Q: The target is quinol monooxygenase YgiN from Actinomycetes: MYSLYGFVTPAPGMRSELREVLLSLVAPSRAEPGNVEYHLHEEDDGRFFLYEVWRGDADFAAHMETPHMTGFARRAGDLIAGAPEAYHGRMISPPVSVRAPV

The starting nanobody, numbered sequentially, is: QVQLVESGGGLVQPGGSLRLSCAASGSTSNLYRMGWYRQAPGKQRELVAHIYLLGPPLYADSVKGRFTISRDNAKNTVYLQMNSLKPEDTAVYYCNERPPEYDYSSGQTVLGDDSWGQGTQVTVSS

The two are predicted to dock like this:
């Protein structure tokens, strides 16, 4: 599994608009066949981050080419201050067995 | 329109290393997907690696563990570090870029047309 934390800071005056745009990505991203987790967070000072889990890096690459992500990319220059930050890795701990074989 | 210029090619012995650079100029406001392709004589151009603005690199299986793609957004430059080179890696290496573009016929944003550099020759020979 491929895990990602992605951080974005709103441009001045854009916090509410960025929140709405990022929320609009959640349902389409969760509908992608490779998506395992997709959770948007808002920090107290207005920075946002997504926690994402994908089946593999090829599935994340496919995600980056979807219309919802490329559409967001075209708007990002007006919504976001600075460069986004991302941290990614391979999940090496076993997944939580929320629906474990019982 | 973006212009892409590759550099860093050359002749190297098997097991050697090279670092390719691709400097982008012109319309560089959204370098969303950058990549390297290669073309050996008599063969079709093949993917080596992609890197997105916000995401991991993707590699062809033949280069995984040996090649590393990276980018420097301040310089609008993408790099390919090639280690443990083999004669099979001999090719012209091309830098590639695909921006997001609005497609009026579909009403969606898609990856636009490829932009290509002129290529840089890599030769791995004893």
């Amino acid at each position: 599994m491929y895990s990602l934390y992605g951080f974005v800071t709103p441009a001045p005056g854009m916090r509410s608009e960025l929140r709405e745009v990022l929320l609009s990505l959640v349902a389409p991203s969760r509908a992608e066949p490779g998506n395992v987790e997709y959770h948007l967070h808002e920090e107290d000072d207005g920075r946002f981050f997504l926690y994402e889990v994908w089946r593999g890096d090829a599935d994340f690459a496919a995600h980056m080419e979807t219309p919802h992500m490329t559409g967001f990319a075209r708007r990002a220059g007006d919504l976001i201050a600075g460069a986004p930050e991302a941290y990614h890795g391979r999940m090496i701990s076993p997944p939580v067995s929320v629906r474990a074989p019982v | 329109q973006v212009q892409l210029v590759e550099s860093g090619g050359g002749l190297v012995q098997p097991g050697g290393s090279l670092r390719l650079s691709c400097a982008a100029s012109g319309s560089t406001s959204n370098l969303y997907r950058m990549g390297w392709y290669r073309q050996a004589p008599g063969k079709q151009r093949e993917l080596v690696a992609h890197i997105y603005l916000l995401g991991p690199p993707l590699y062809a299986d033949s280069v995984k563990g040996r090649f590393t793609i990276s980018r420097d957004n301040a310089k609008n430059t993408v790099y390919l570090q090639m280690n443990s080179l083999k004669p099979e890696d001999t090719a012209v290496y091309y830098c590639n870029e695909r921006p997001p573009e609005y497609d009026y016929s579909s009403g969606q944003t898609v990856l636009g047309d490829d932009s290509w550099g002129q290529g840089t020759q890599v030769t791995v020979s004893s």

All structures and outcomes here are computed predictions, not measurements.

What does Y52H do in the nanobody's CDR2?

A: The modelled interface deteriorates sharply. Tyr52 lies against the target's helical Ala61, Met64 and Glu65 and hydrogen-bonds to Glu65. With histidine, no reliable binding pose emerges. The shorter ring probably cannot supply the same packing and hydrogen bond together.

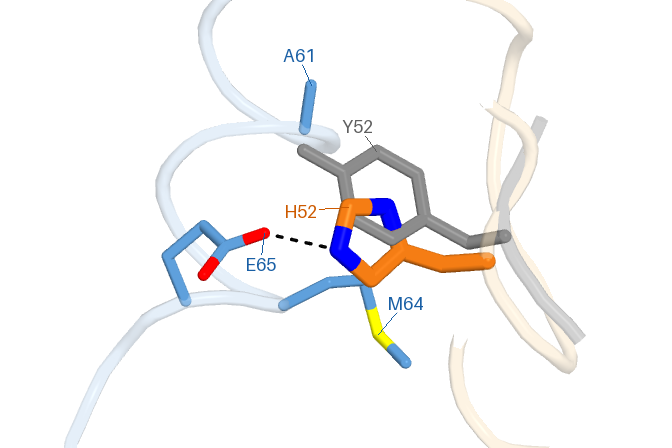
Y52H beside Ala61, Met64 and Glu65, with the old side chain gray, the new one orange and target residues blue. Here and below, any dashes link polar atoms that lie close in one sampled model; the text counts only contacts that most of the models share.

Q: What about N30D in CDR1 with Q108M in CDR3?

A: The modelled interface is essentially unchanged, and neither replacement is kept. Asn30 only grazes the target's Ala73 and Arg74, and aspartate merely brushes Arg74. Methionine rests on the target's Pro67 as Gln108 does, suggesting that the amide is dispensable.

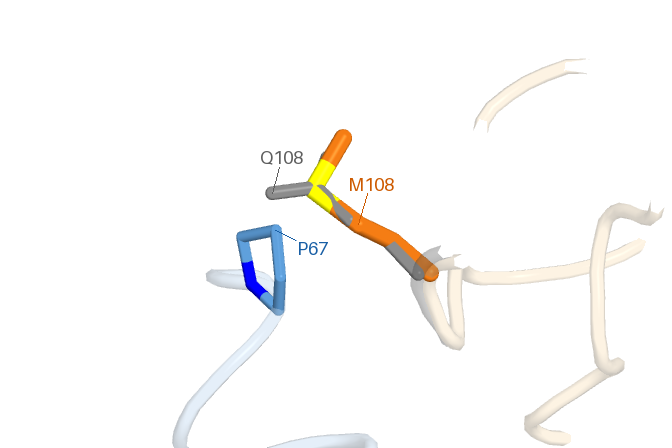
Q108M beside the target's Pro67.

Q: And Q108V alone?

A: Again there is no real change, so Gln108 stays. Valine also meets the target's Pro67, where a short nonpolar side chain seems sufficient.

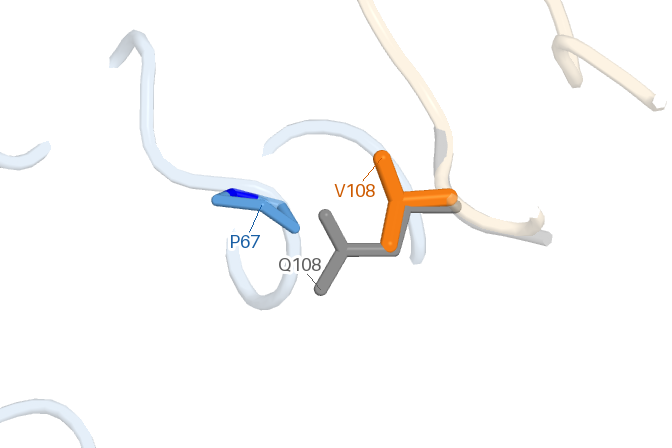
Q108V next to the target's Pro67.

Q: How does Q108S fare?

A: It brings a large deterioration in the modelled interface. The nanobody can no longer be placed with confidence. Serine may offer too little hydrocarbon surface to cover the target's Pro67 as glutamine, methionine and valine do.

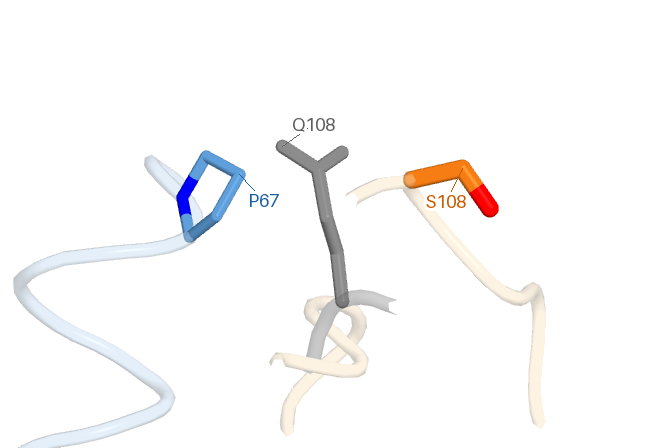
Q108S overlaid on the earlier design's pose, with the target's Pro67.

Q: What happens with P56Y in CDR2?

A: The modelled interface deteriorates greatly. Pro56 sits against the target's strand residue Tyr2 and helix residue Phe60, whereas the tyrosine design finds no dependable pose. Proline's compact ring and constrained backbone may both matter here.

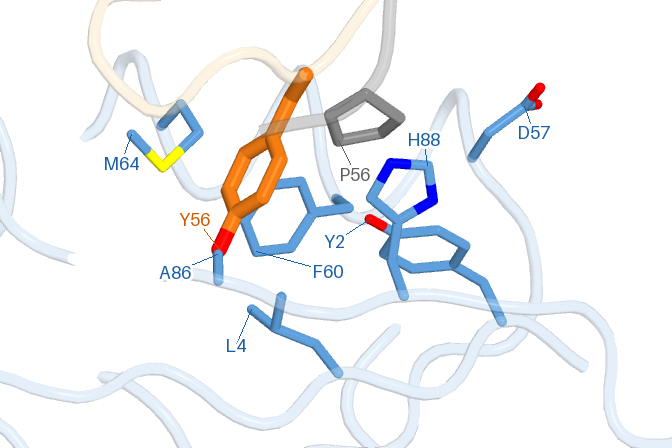
P56Y overlaid on the earlier pose, among target residues including Tyr2, Phe60 and His88.

Q: And L58D, in the same loop?

A: The modelled interface holds level, and the replacement is not adopted. Leu58 only skims the target's Asp57 and Ala61, and aspartate makes no lasting contact, so there is apparently little to lose at this stage.

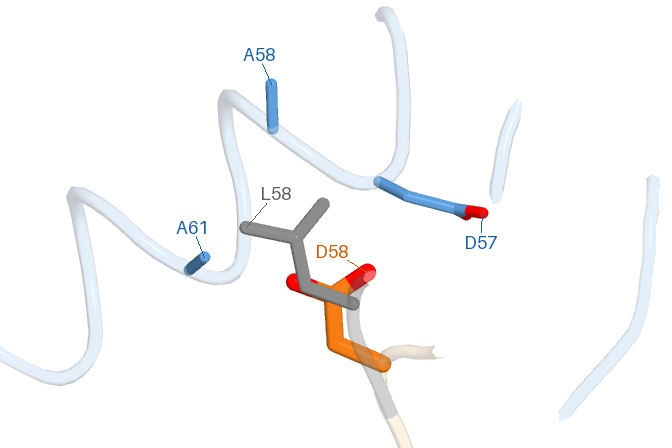
L58D near the target's Asp57, Ala58 and Ala61.

Q: What comes of pairing R33N in CDR1 with P56I?

A: Together they make the modelled interface deteriorate severely. No convincing pose remains. Asparagine cannot form Arg33's salt bridge to the target's Glu65, and isoleucine displaces the proline ring from the target's Tyr2 and Phe60. Either could be responsible.

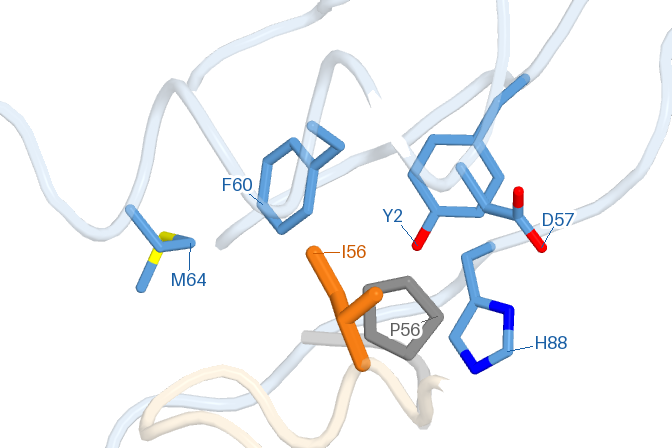
P56I overlaid on the earlier pose, with target residues including Tyr2 and Phe60.

Q: What does Y32K do in CDR1?

A: The modelled interface deteriorates markedly. Tyr32 nestles against the target's Met64 and Ala73 and hydrogen-bonds to the Met64 backbone. Lysine leaves the pose uncertain, plausibly because a flexible, charged chain is a poor substitute for a flat ring on this nonpolar patch.

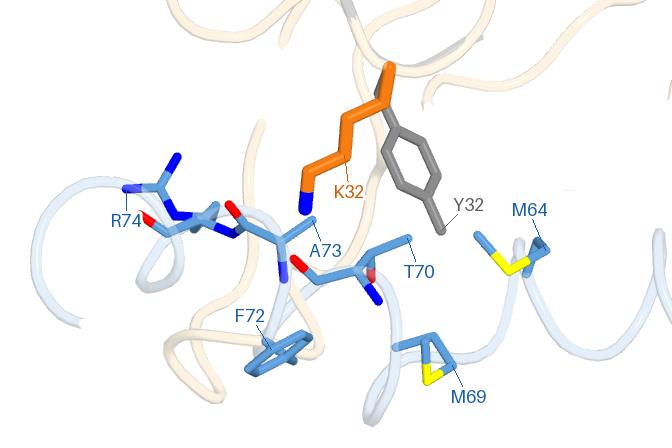
Y32K overlaid on the earlier pose, with target residues including Met64 and Ala73.

Q: How about G55T in CDR2?

A: The modelled interface deteriorates. Gly55 makes only glancing contact with the target's Phe60, yet threonine yields no trustworthy pose. So faint a contact explains little, though the loop may need glycine's small size or backbone freedom.

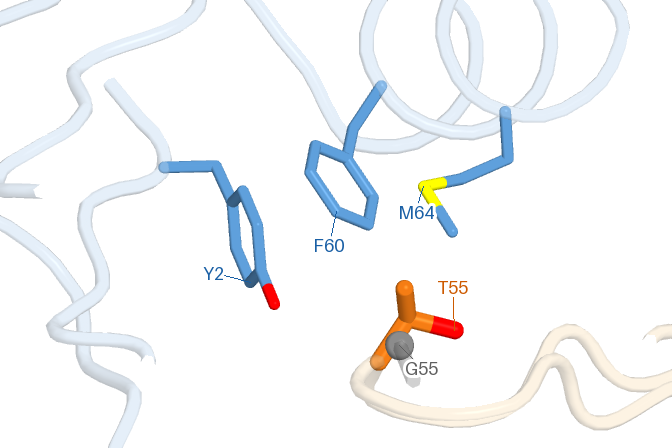
G55T near the target's Tyr2, Phe60 and Met64.

Q: What is the effect of Q108E?

A: There is a steep deterioration in the modelled interface. Glutamate is nearly the shape of the glutamine resting on the target's Pro67, but gives no settled pose. Its negative charge is the likely problem, since the tolerated side chains are all neutral.

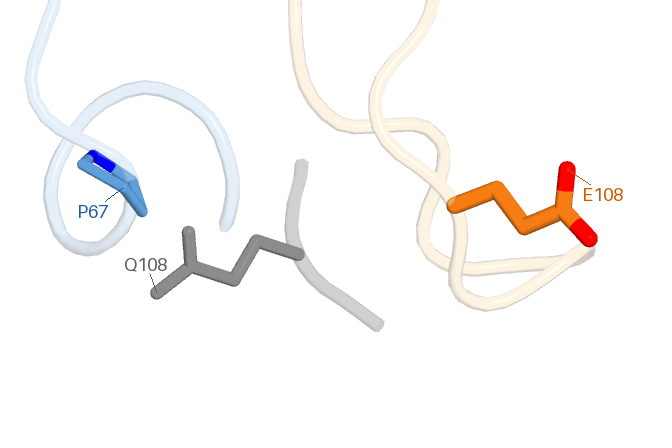
Q108E overlaid on the earlier pose, beside the target's Pro67.

Q: And Y32V?

A: The modelled interface deteriorates heavily. Valine cannot make tyrosine's hydrogen bond to the target's Met64 backbone, has less surface for Met64 and Ala73, and gives no reliable pose. Taken with lysine, this suggests a need for the ring, its hydroxyl or both.

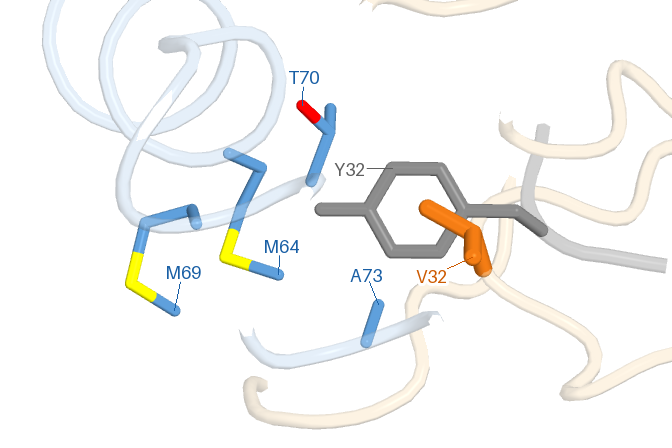
Y32V beside the target's Met64, Met69, Thr70 and Ala73.

Q: What do Y102F and T109W do together in CDR3?

A: The modelled interface improves, making this the best design so far. Like Thr109, Trp109 hydrogen-bonds through its backbone to the target's Thr70 and lies on Thr70, Gly71 and Arg74. Its broad ring may cover that helix face better, especially where glycine leaves room. Tyr102 just brushes Arg74, and Phe102 has no persistent contact, but the replacements' effects cannot be separated.

Elsewhere, the nanobody's Pro56 gains the target's Leu4 and Ala86, its Leu58 gains Tyr2, and its Pro100 loses Thr70.

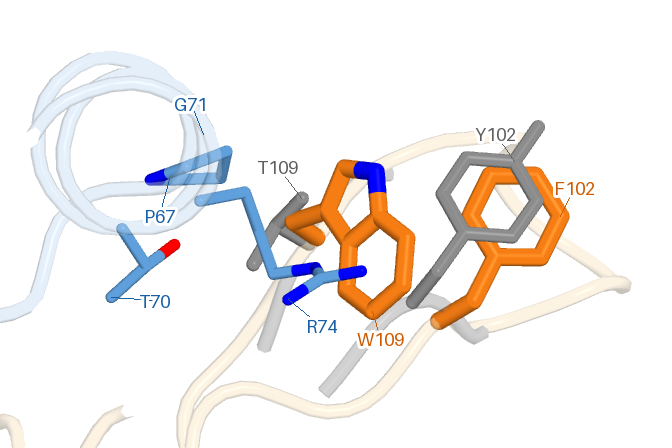
T109W and Y102F with the target's Pro67, Thr70, Gly71 and Arg74.

Q: With those carried forward, what does L54F do in CDR2?

A: The modelled interface improves, and Phe54 joins the best design so far. Leu54 contacts the target's Phe72 and Pro84. Phenylalanine keeps these and also reaches Met64, Ala73, Ala76 and Ile80, so the larger ring appears to fill a hydrophobic hollow more fully.

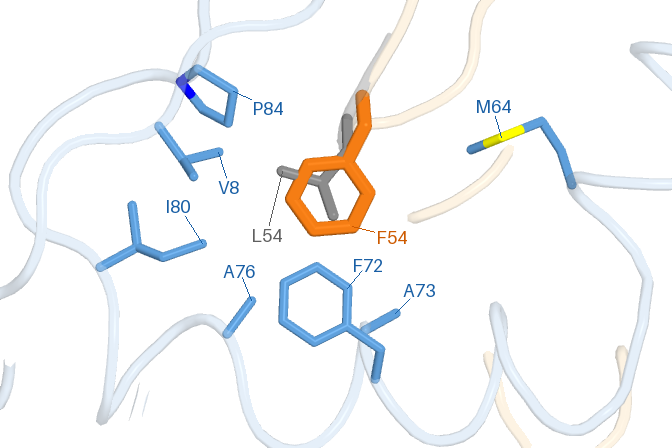
L54F among target residues including Met64, Phe72, Ile80 and Pro84.

Q: How does Y52L fare on that design?

A: A large deterioration in the modelled interface follows. Tyr52 here rests on the target's Met64 and Glu65 and still hydrogen-bonds to Glu65. Leucine cannot make that bond, and no firm pose emerges, so nonpolar bulk alone seems insufficient.

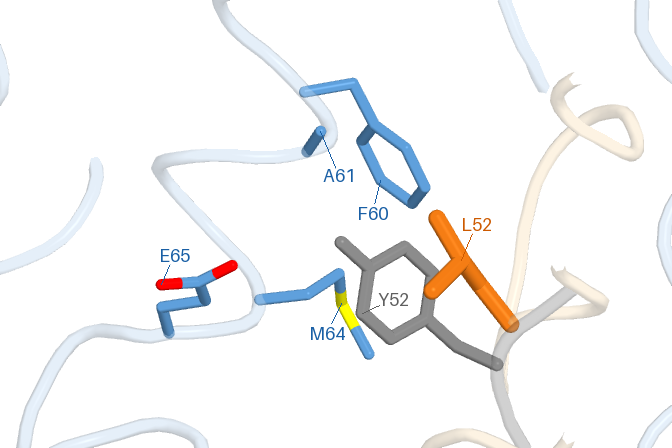
Y52L beside the target's Phe60, Ala61, Met64 and Glu65.

Q: What about G55P with L58A?

A: The modelled interface deteriorates substantially. Pro55 settles against the target's Ala86, which glycine only grazes. But Leu58 by now packs against the target's Tyr2, Asp57, Phe60 and Ala61, and alanine holds none of them.

The nanobody's Lys64 also loses a salt bridge to Asp57, its Phe54 loses Ala76 and its Pro56 loses Leu4, although its Pro100 gains Ala73. Lost packing, a stiffened loop or both could be the cause.

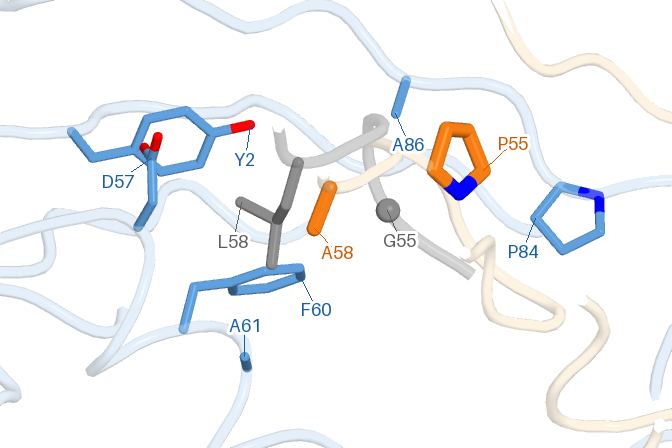
L58A and G55P with target residues including Tyr2, Asp57, Phe60 and Ala86.

Q: And P56V?

A: With valine, the modelled interface deteriorates. Pro56 touches the target's Tyr2, Leu4, Phe60 and His88, while valine retains only Tyr2 and Phe60. Nearby, the nanobody's Tyr52 loses packing on Glu65, its Phe54 on Met64 and its Leu58 on Tyr2, though its Pro100 regains Thr70. These shifts suggest that proline shapes the whole loop, which would also fit the tyrosine and isoleucine designs.

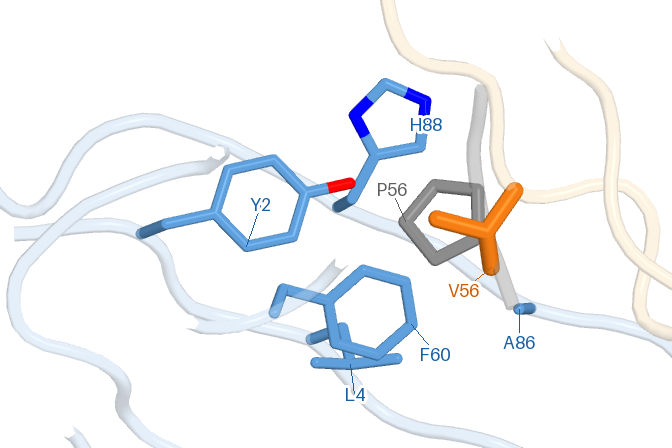
P56V among the target's Tyr2, Leu4, Phe60, Ala86 and His88.

Q: What happens with L53P in CDR2 plus F102Y?

A: The modelled interface improves, giving a new best design so far. Leu53 skims the target's Pro84, and Pro53 just brushes Met64. The restored Tyr102, like phenylalanine, has no stable contact.

The nanobody's Phe54 moves onto the target's Phe60 and off Phe72, Ala76 and Pro84, while its Leu58 gains Ala58 and its Pro100 gains Thr70. Proline may reshape CDR2, but the contacts do not clearly explain the gain, and neither replacement can be credited alone.

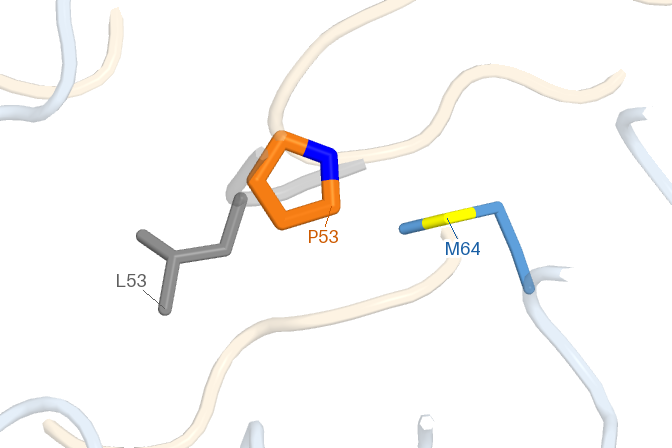
L53P near the target's Met64.

Q: From there, what do Y52I and L111D, in CDR2 and CDR3, do?

A: The modelled interface deteriorates drastically. No credible pose is left. Isoleucine removes Tyr52's hydrogen bond to the target's Glu65 and its ring from Ala61 and Met64. Aspartate puts a negative charge where Leu111 leans on that same glutamate. Both look unfavorable, but their shares are unknown.

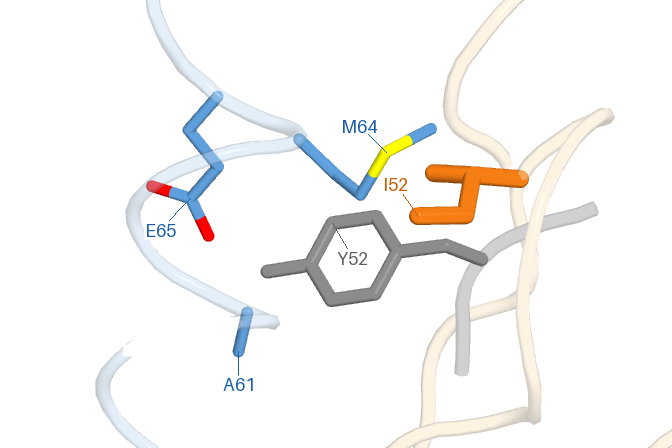
Y52I beside the target's Ala61, Met64 and Glu65.

Q: Which design is best overall?

A: The one carrying L53P, L54F and T109W. Its modelled interface improves greatly on the starting one, though the prediction is only moderately confident.

Its sequence is: QVQLVESGGGLVQPGGSLRLSCAASGSTSNLYRMGWYRQAPGKQRELVAHIYPFGPPLYADSVKGRFTISRDNAKNTVYLQMNSLKPEDTAVYYCNERPPEYDYSSGQWVLGDDSWGQGTQVTVSS

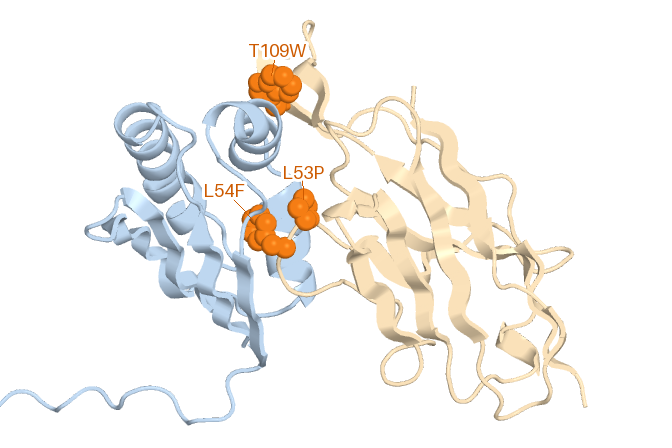
The whole final complex, with the target pale blue, the nanobody pale orange and side chains that differ from the start as orange spheres.

Q: What does this target want from a binder?

A: The predictions favor nonpolar cover over its helices and neighboring strands, anchored by polar bonds. The nanobody's Tyr32 and Tyr52 pair ring packing with hydrogen bonds to the target's Met64 backbone and Glu65, respectively. Its Arg33 and Leu111 also meet Glu65, though neither is changed alone.

In CDR2, they favor an aromatic Phe54, which ends up against the target's Leu4, Phe60, Met64 and Ala86. Around it are Pro53, a small Gly55, a rigid Pro56 on the target's Phe60 and His88, and Leu58 on the target's Asp57, Ala58 and Ala61.

In CDR3, the favored design lays Pro100 and a broad Trp109 along the target's helix from Thr70 to Arg74, with a neutral, partly nonpolar side chain at 108 against the target's Pro67.

The predictions argue against replacing Tyr32, Tyr52, Gly55 or Pro56, against serine or glutamate at 108 and, less certainly, against shortening Leu58 once it is packed or placing an acid at 111.